# Stepwise substitutions in a minibinder against a Bacillales protein-tyrosine phosphatase

Target, a protein-tyrosine phosphatase from Bacillales: MKHVLFVCTGNTCRSPLAEALLLHKNEEEIEVRSAGVYAADGVPPSVETLEVLKEKNISYQETSNLLTKEMIDWADIVLTMTVSHKQAAAAMYPYAADRIYTLHEFALDDKGRDIMDPIGADTDVYRQTAAEIERLMDHAIPKIKSL

Starting binder: QRRESEEEEREARRRYRRALREYRRVKRILRRLHEILDRALGGNPNSPNYRAELKLFARLLGILEIADYDASRRFYRARRRYRRARRRRRRRRR

All structures and binding outcomes here were computed, and none was checked by experiment.

## Step 1. L30V/L37A/E65N/R93D

In the starting binder, L30 touched target I119, L37 lay against target T9 and Y38, and E65 hydrogen-bonded to target T12. R93 had no lasting partner.

Predicted binding was about unchanged, and the start remained the baseline. V30 and A37 still reached target I119 and Y38, respectively, while N65 only grazed the surface. Binder H34 lost its hydrogen bond to target D117, apparently at little cost.

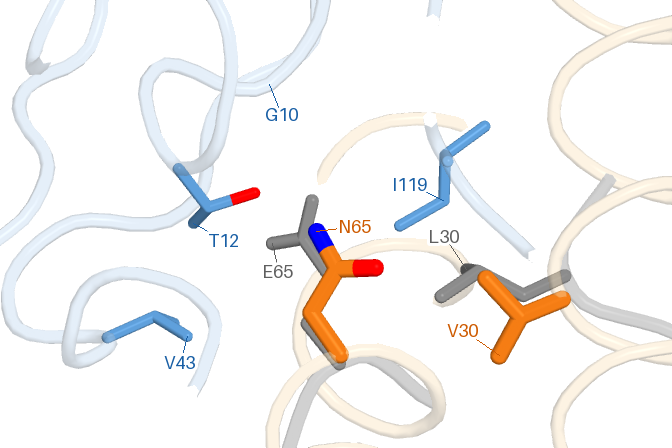
E65N and L30V near target T12, V43 and I119, with old side chains gray, new ones orange and target residues blue. Throughout, dashed lines are the polar contacts of just the one model drawn; only those that persist from model to model count as bonds in the text.

## Step 2. L30I/L37A/Y50F/E65F

L30, L37 and E65 began with the same partners, and binder loop residue Y50 rested on target M92.

This variant was a poorer predicted binder. I30 and F50 kept their contacts, A37's backbone bonded to target Y38, and F65 covered target G10, T12 and I119. A bulky ring may suit the polar T12 site badly, though it was not tested alone.

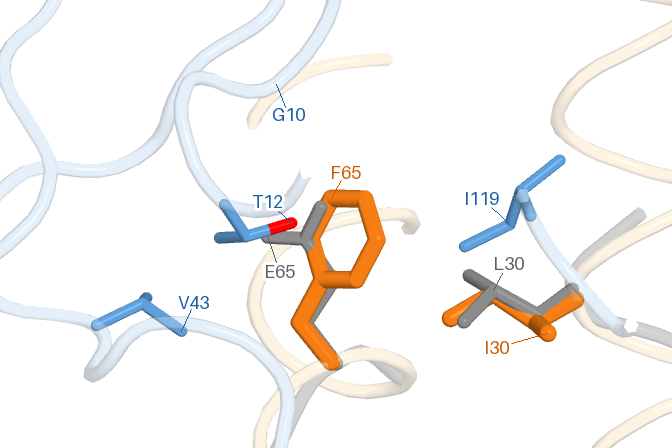
E65F and L30I beside target G10, T12 and I119.

## Step 3. Y50F/L54M/I66W

Binder Y50 had touched target M92, while L54 and I66 on helix 2 met target Y38 and V43, respectively.

The substitutions were predicted to strengthen binding and became the baseline. M54 spanned target V37, Y38 and M92, W66 covered target V43 and P44, and F50 made no stable contact. Binder R31 gained a hydrogen bond to the target I119 backbone. Broader nonpolar coverage probably contributed.

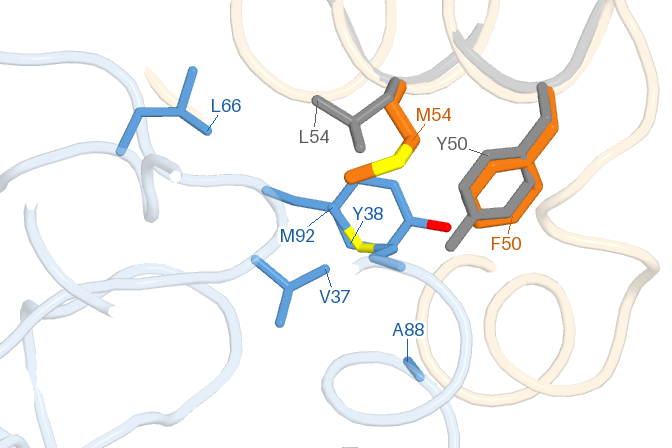
L54M and Y50F with target V37, Y38 and M92.

## Step 4. K27W/R31E/F57V

On helix 1, K27 formed a salt bridge with target E48 and R31 bonded to target I119. On helix 2, F57 leaned against target Y38.

Binding was predicted to weaken sharply, and the binder could not be placed reliably, leaving its new contacts unknown. Removing the positive charge facing target E48 was one plausible cause.

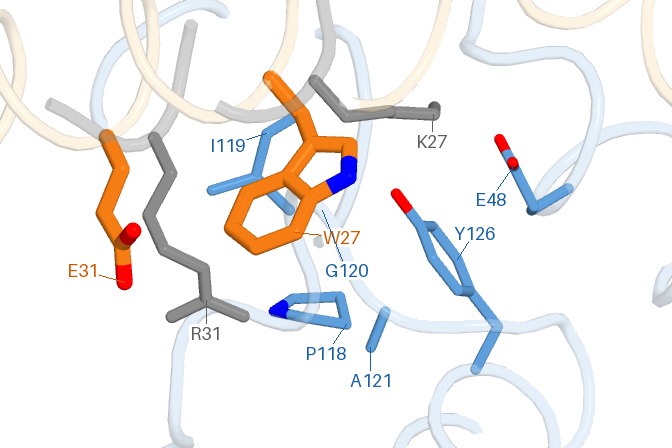
K27W and R31E with target E48, I119 and G120.

## Step 5. L37F/F50Y/F57M/Y76R

Binder L37 and F57 shared target Y38, and F50 was free. Y76 touched target V47 and hydrogen-bonded to target E48.

The set was expected neither to help nor to hurt, so the baseline stood. R76 formed salt bridges with target E48 and E51, Y50 regained target M92, and F37 and M57 kept target Y38. Losses elsewhere, including binder R31's hydrogen bond, may have offset the gains.

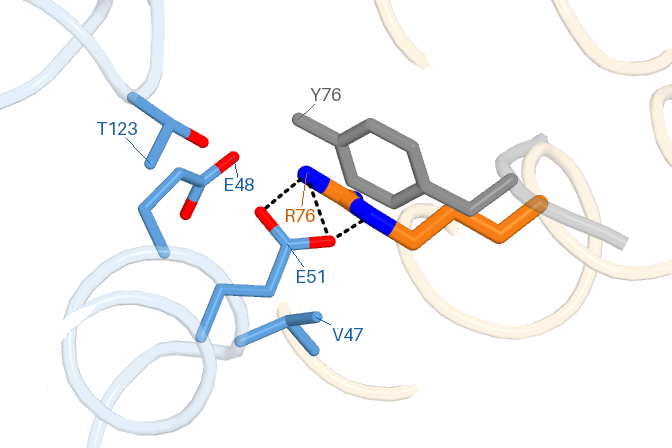
Y76R among target V47, E48 and E51.

## Step 6. R31V/F50Q/M54W/L61N

R31 bonded to the target I119 backbone, and F50 lacked a partner. M54 lay across target V37, Y38 and M92, and L61 touched target Y38.

The result was a better predicted binder and became the new baseline. W54 hydrogen-bonded to the target V37 backbone while contacting target Y38, L66 and M92. N61 bonded to the target Y38 backbone, V31 stayed against target I119, and Q50 remained free. The indole and amide likely helped by satisfying exposed backbone groups, although neither was isolated.

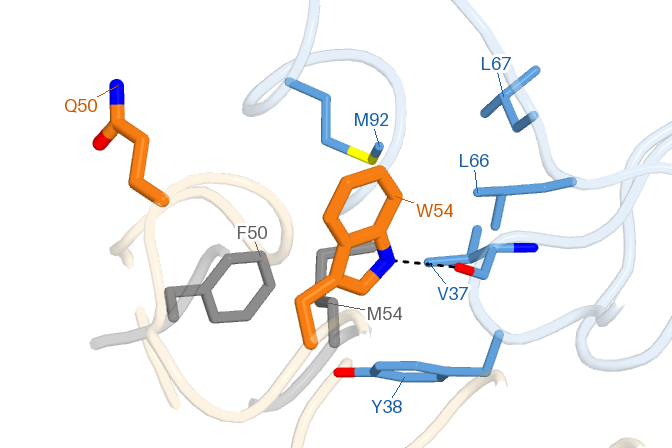
M54W and F50Q near target V37, Y38, L66 and M92.

## Step 7. L41A/W54F/N61H

Binder L41 sat against target V37 and Y38, whose backbones were bonded by binder W54 and N61.

These changes were expected to hurt badly. A41 touched only target S84, while H61 retained the backbone bond. F54 preserved the nonpolar contacts but had no donor for target V37. Losing that bond and the leucine's bulk probably loosened this patch.

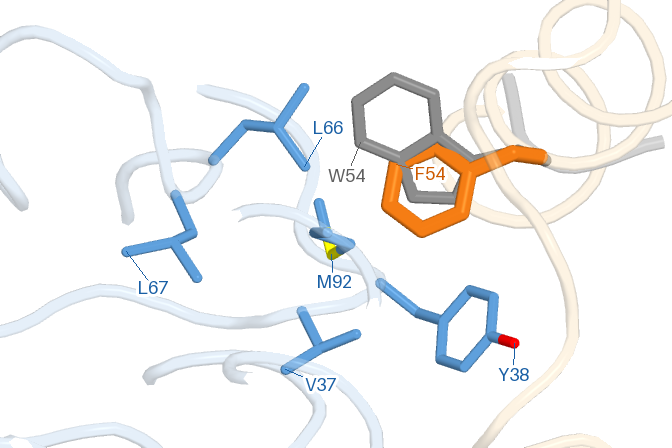
W54F beside target V37, Y38, L66 and M92.

## Step 8. L37M/N49R/E65R/Y69H

L37 touched target T9 and Y38, loop residue N49 met target M92, E65 bonded to target T12, and Y69 covered target P44 and V47.

A far poorer predicted binder resulted. M37 kept target Y38 and R65 kept the hydrogen bond, but R49 disengaged and H69 reached only target P44. The smaller ring may have left target V47 poorly covered.

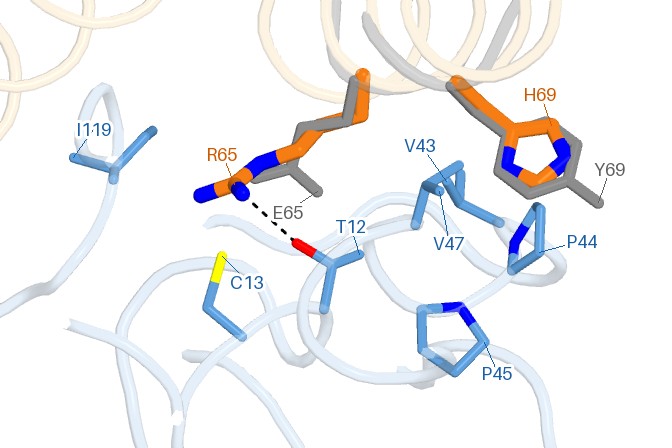
E65R and Y69H with target T12, P44 and V47.

## Step 9. L37V/N61P/E65R/Y76F

Binder N61, E65 and Y76 hydrogen-bonded to target Y38, T12 and E48, respectively, and L37 touched target T9 and Y38.

The combination was predicted to weaken binding greatly. Those bonds vanished, although R65 found the target Y38 backbone. V37 and P61 still touched that tyrosine, but binder L41 and A58 lost it. Proline, which lacks a backbone NH, may have distorted helix 2.

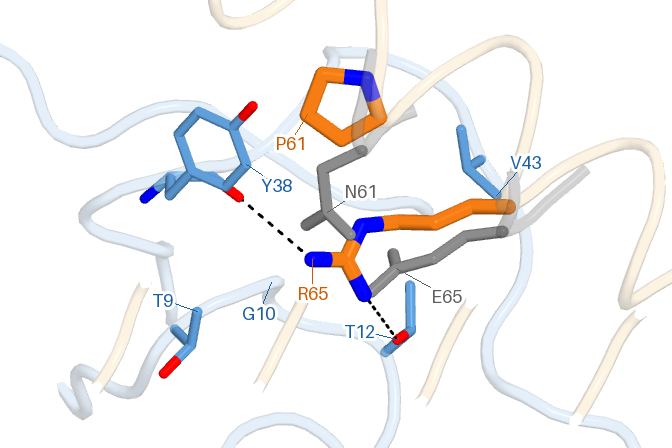
E65R and N61P near target G10, T12 and Y38.

## Step 10. N49I/E65Q/Y76Q

N49 rested on target M92, while E65 and Y76 bonded to target T12 and E48.

Predicted binding held about level, and the baseline was kept. I49 left the surface, Q65 bonded to target T12 and the G10 backbone, and Q76 switched to target E51. These bonds may have balanced the losses, which included binder H34's bond to target D117.

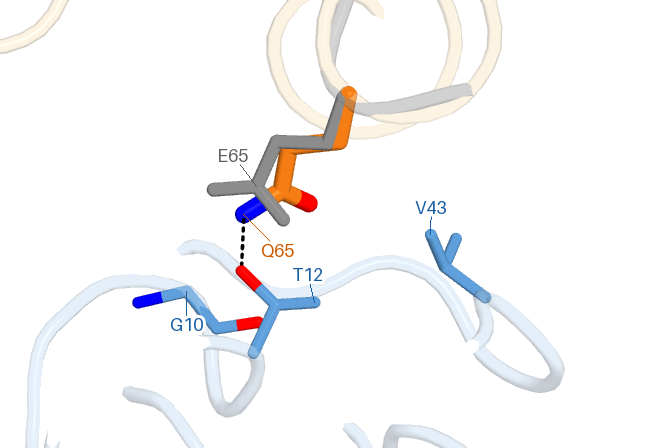
E65Q with target G10, T12 and V43.

## Step 11. L37F/L41E/E65M/S72F

Binder L37 and L41 both met target Y38, E65 bonded to target T12, and S72 touched target V47.

Together the substitutions were expected to hurt. The binder shifted: F37 and F72 kept their partners and M65 lay along target T12, V43 and S46, but E41 touched only target S84. Binder W54 and H34 lost their hydrogen bonds. A carboxylate probably fitted the leucine's nonpolar site poorly.

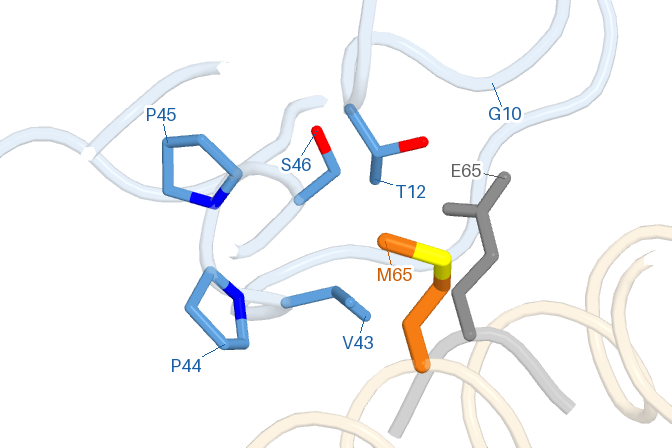
E65M beside target T12, V43 and S46.

## Step 12. L41V/S47A/F57R

L41 contacted target V37 and Y38, loop residue S47 met target A91 and M92, and F57 lay on target Y38.

The variant came out a poorer predicted binder. R57 kept target Y38, but V41 and A47 had no lasting contacts, and binder L30 and V31 left target I119. Valine was perhaps too short to fill the leucine's place.

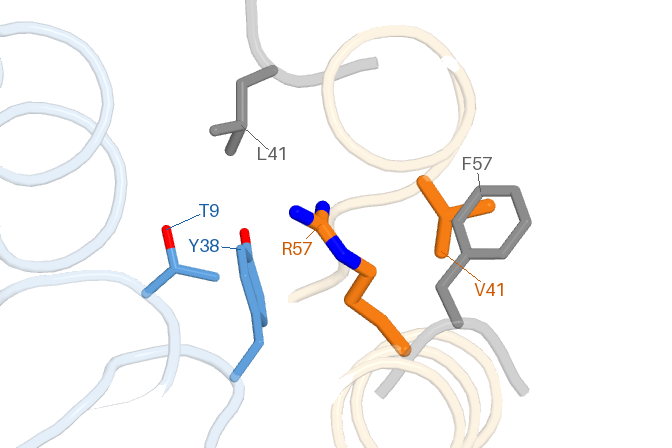
L41V and F57R near target T9 and Y38, with the old binder superimposed on the new pose.

## Step 13. L30A/L37Y/Y69R

L30 touched target I119, L37 met target T9 and Y38, and Y69 covered target P44 and V47.

Much weaker binding was predicted. A30 kept its contact and Y37 retained target Y38, but binder V31 lost target I119. R69 bonded to the target P45 backbone yet gave up V47. As in step 8, the tyrosine's broad ring seemed hard to replace.

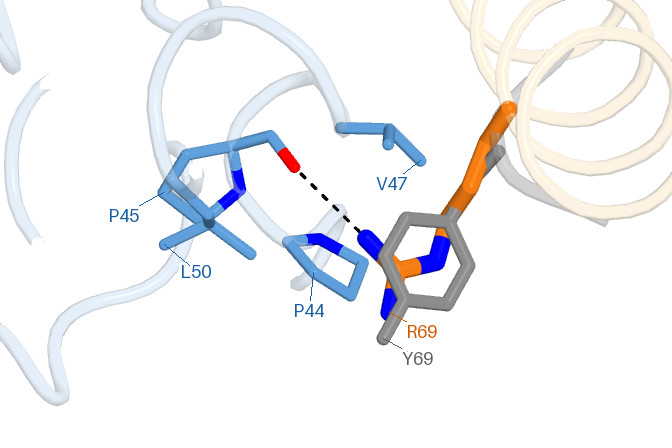
Y69R with target P44, P45 and V47.

## Step 14. H34M/L37F/R51N

Binder H34 touched target T9 and I119 and hydrogen-bonded to target D117. L37 met target T9 and Y38, and R51 was free.

This set was expected to hurt severely. M34 kept only target T9, F37 preserved the leucine's partners, and N51 stayed free. Suspicion fell on the histidine's overall fit, since its hydrogen bond had been lost without a net penalty in steps 1 and 10.

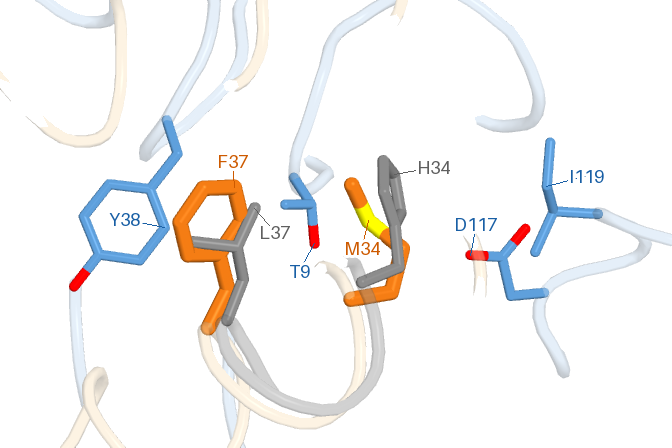
H34M and L37F among target T9, Y38, D117 and I119.

## Step 15. N49Y/A58R/E65K

Binder N49, A58 and E65 contacted target M92, Y38 and T12, respectively.

The changes were predicted to weaken binding. Y49 disengaged, R58 added target L66, K65 kept the hydrogen bond, and binder H34 lost its own. Similar losses had been tolerated in step 10, so the contacts offered no clear explanation.

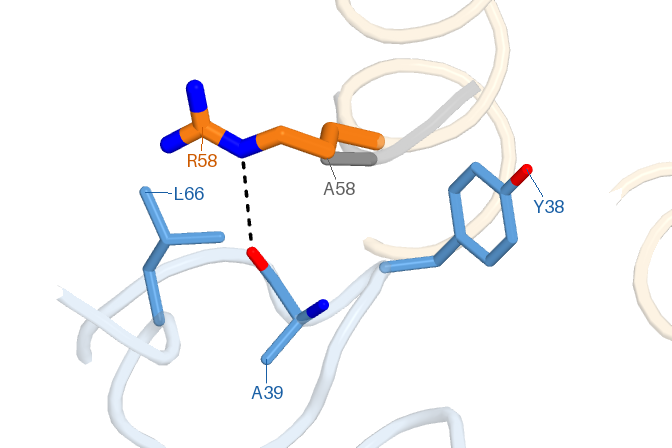
A58R near target Y38, A39 and L66.

## Step 16. L37W/W54V/Y76H

L37 touched target T9 and Y38, W54 engaged target V37, Y38, L66 and M92, and Y76 bonded to target E48.

Against the baseline, this was a poorer predicted binder. W37 and V54 reached only target Y38, and H76 merely brushed target V47 and E51. Losing the reach and backbone bond of binder W54 was the likeliest cause.

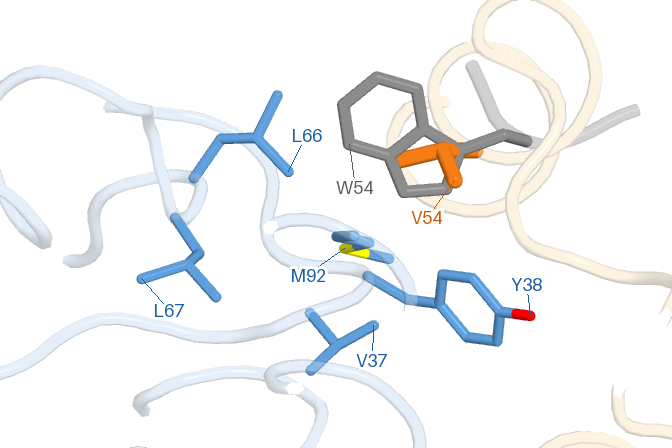
W54V with target V37, Y38, L66 and M92.

## Step 17. L30D/P48E/E65K

L30 lay against target I119, loop residue P48 nestled among target V37, A88 and M92, and E65 bonded to target T12.

The substitutions were expected to hurt. D30 still touched target I119, E48 came away from the surface, and K65 met target T12 without bonding. Placing acids at nonpolar contacts was probably unfavorable.

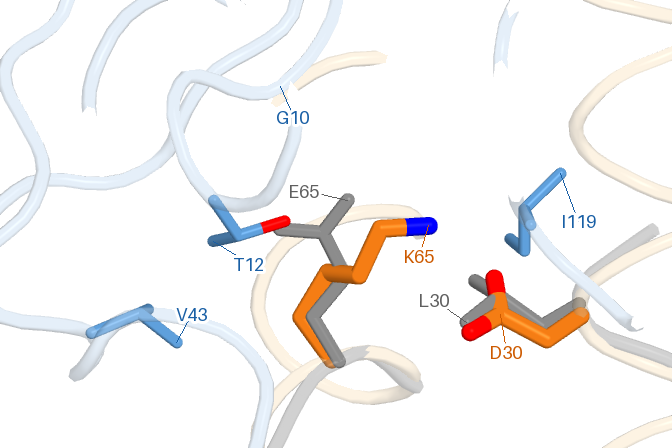
E65K and L30D beside target T12 and I119.

## The final design and what the target favors

The best design was the baseline from step 6, which carried R31V/Y50Q/L54W/L61N/I66W and was a far better predicted binder than the start.

Final binder: QRRESEEEEREARRRYRRALREYRRVKRILVRLHEILDRALGGNPNSPNQRAEWKLFARLNGILEWADYDASRRFYRARRRYRRARRRRRRRRR

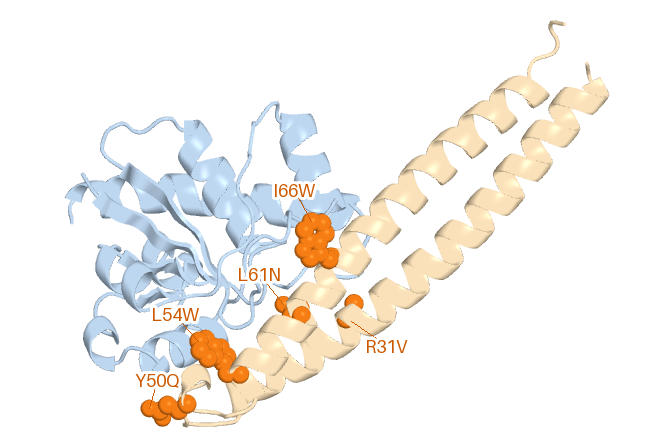
The final complex, with the target pale blue, the binder pale orange and side chains that differ from the start as orange spheres.

Substitutions always came in groups, so preferences at single positions remained inferences. The predictions favored surrounding target V37 and Y38 with nonpolar side chains while hydrogen-bonding to their backbone, using leucine at binder position 41, tryptophan at 54 and asparagine at 61. They also favored large aromatics at 66 and 69 over target V43, P44 and V47, and proline at 48 near target M92. On helix 1, they favored histidine at 34, aliphatic residues at 30 and 31 against target I119, and lysine at 27 opposite target E48.

Binder positions 37, 65 and 76 tolerated some variety, with polar residues acceptable at the latter two. The predictions argued against shrinking 41 or 54, replacing H34 or Y69, putting acids at 30, 41 or 48, and introducing proline into helix 2.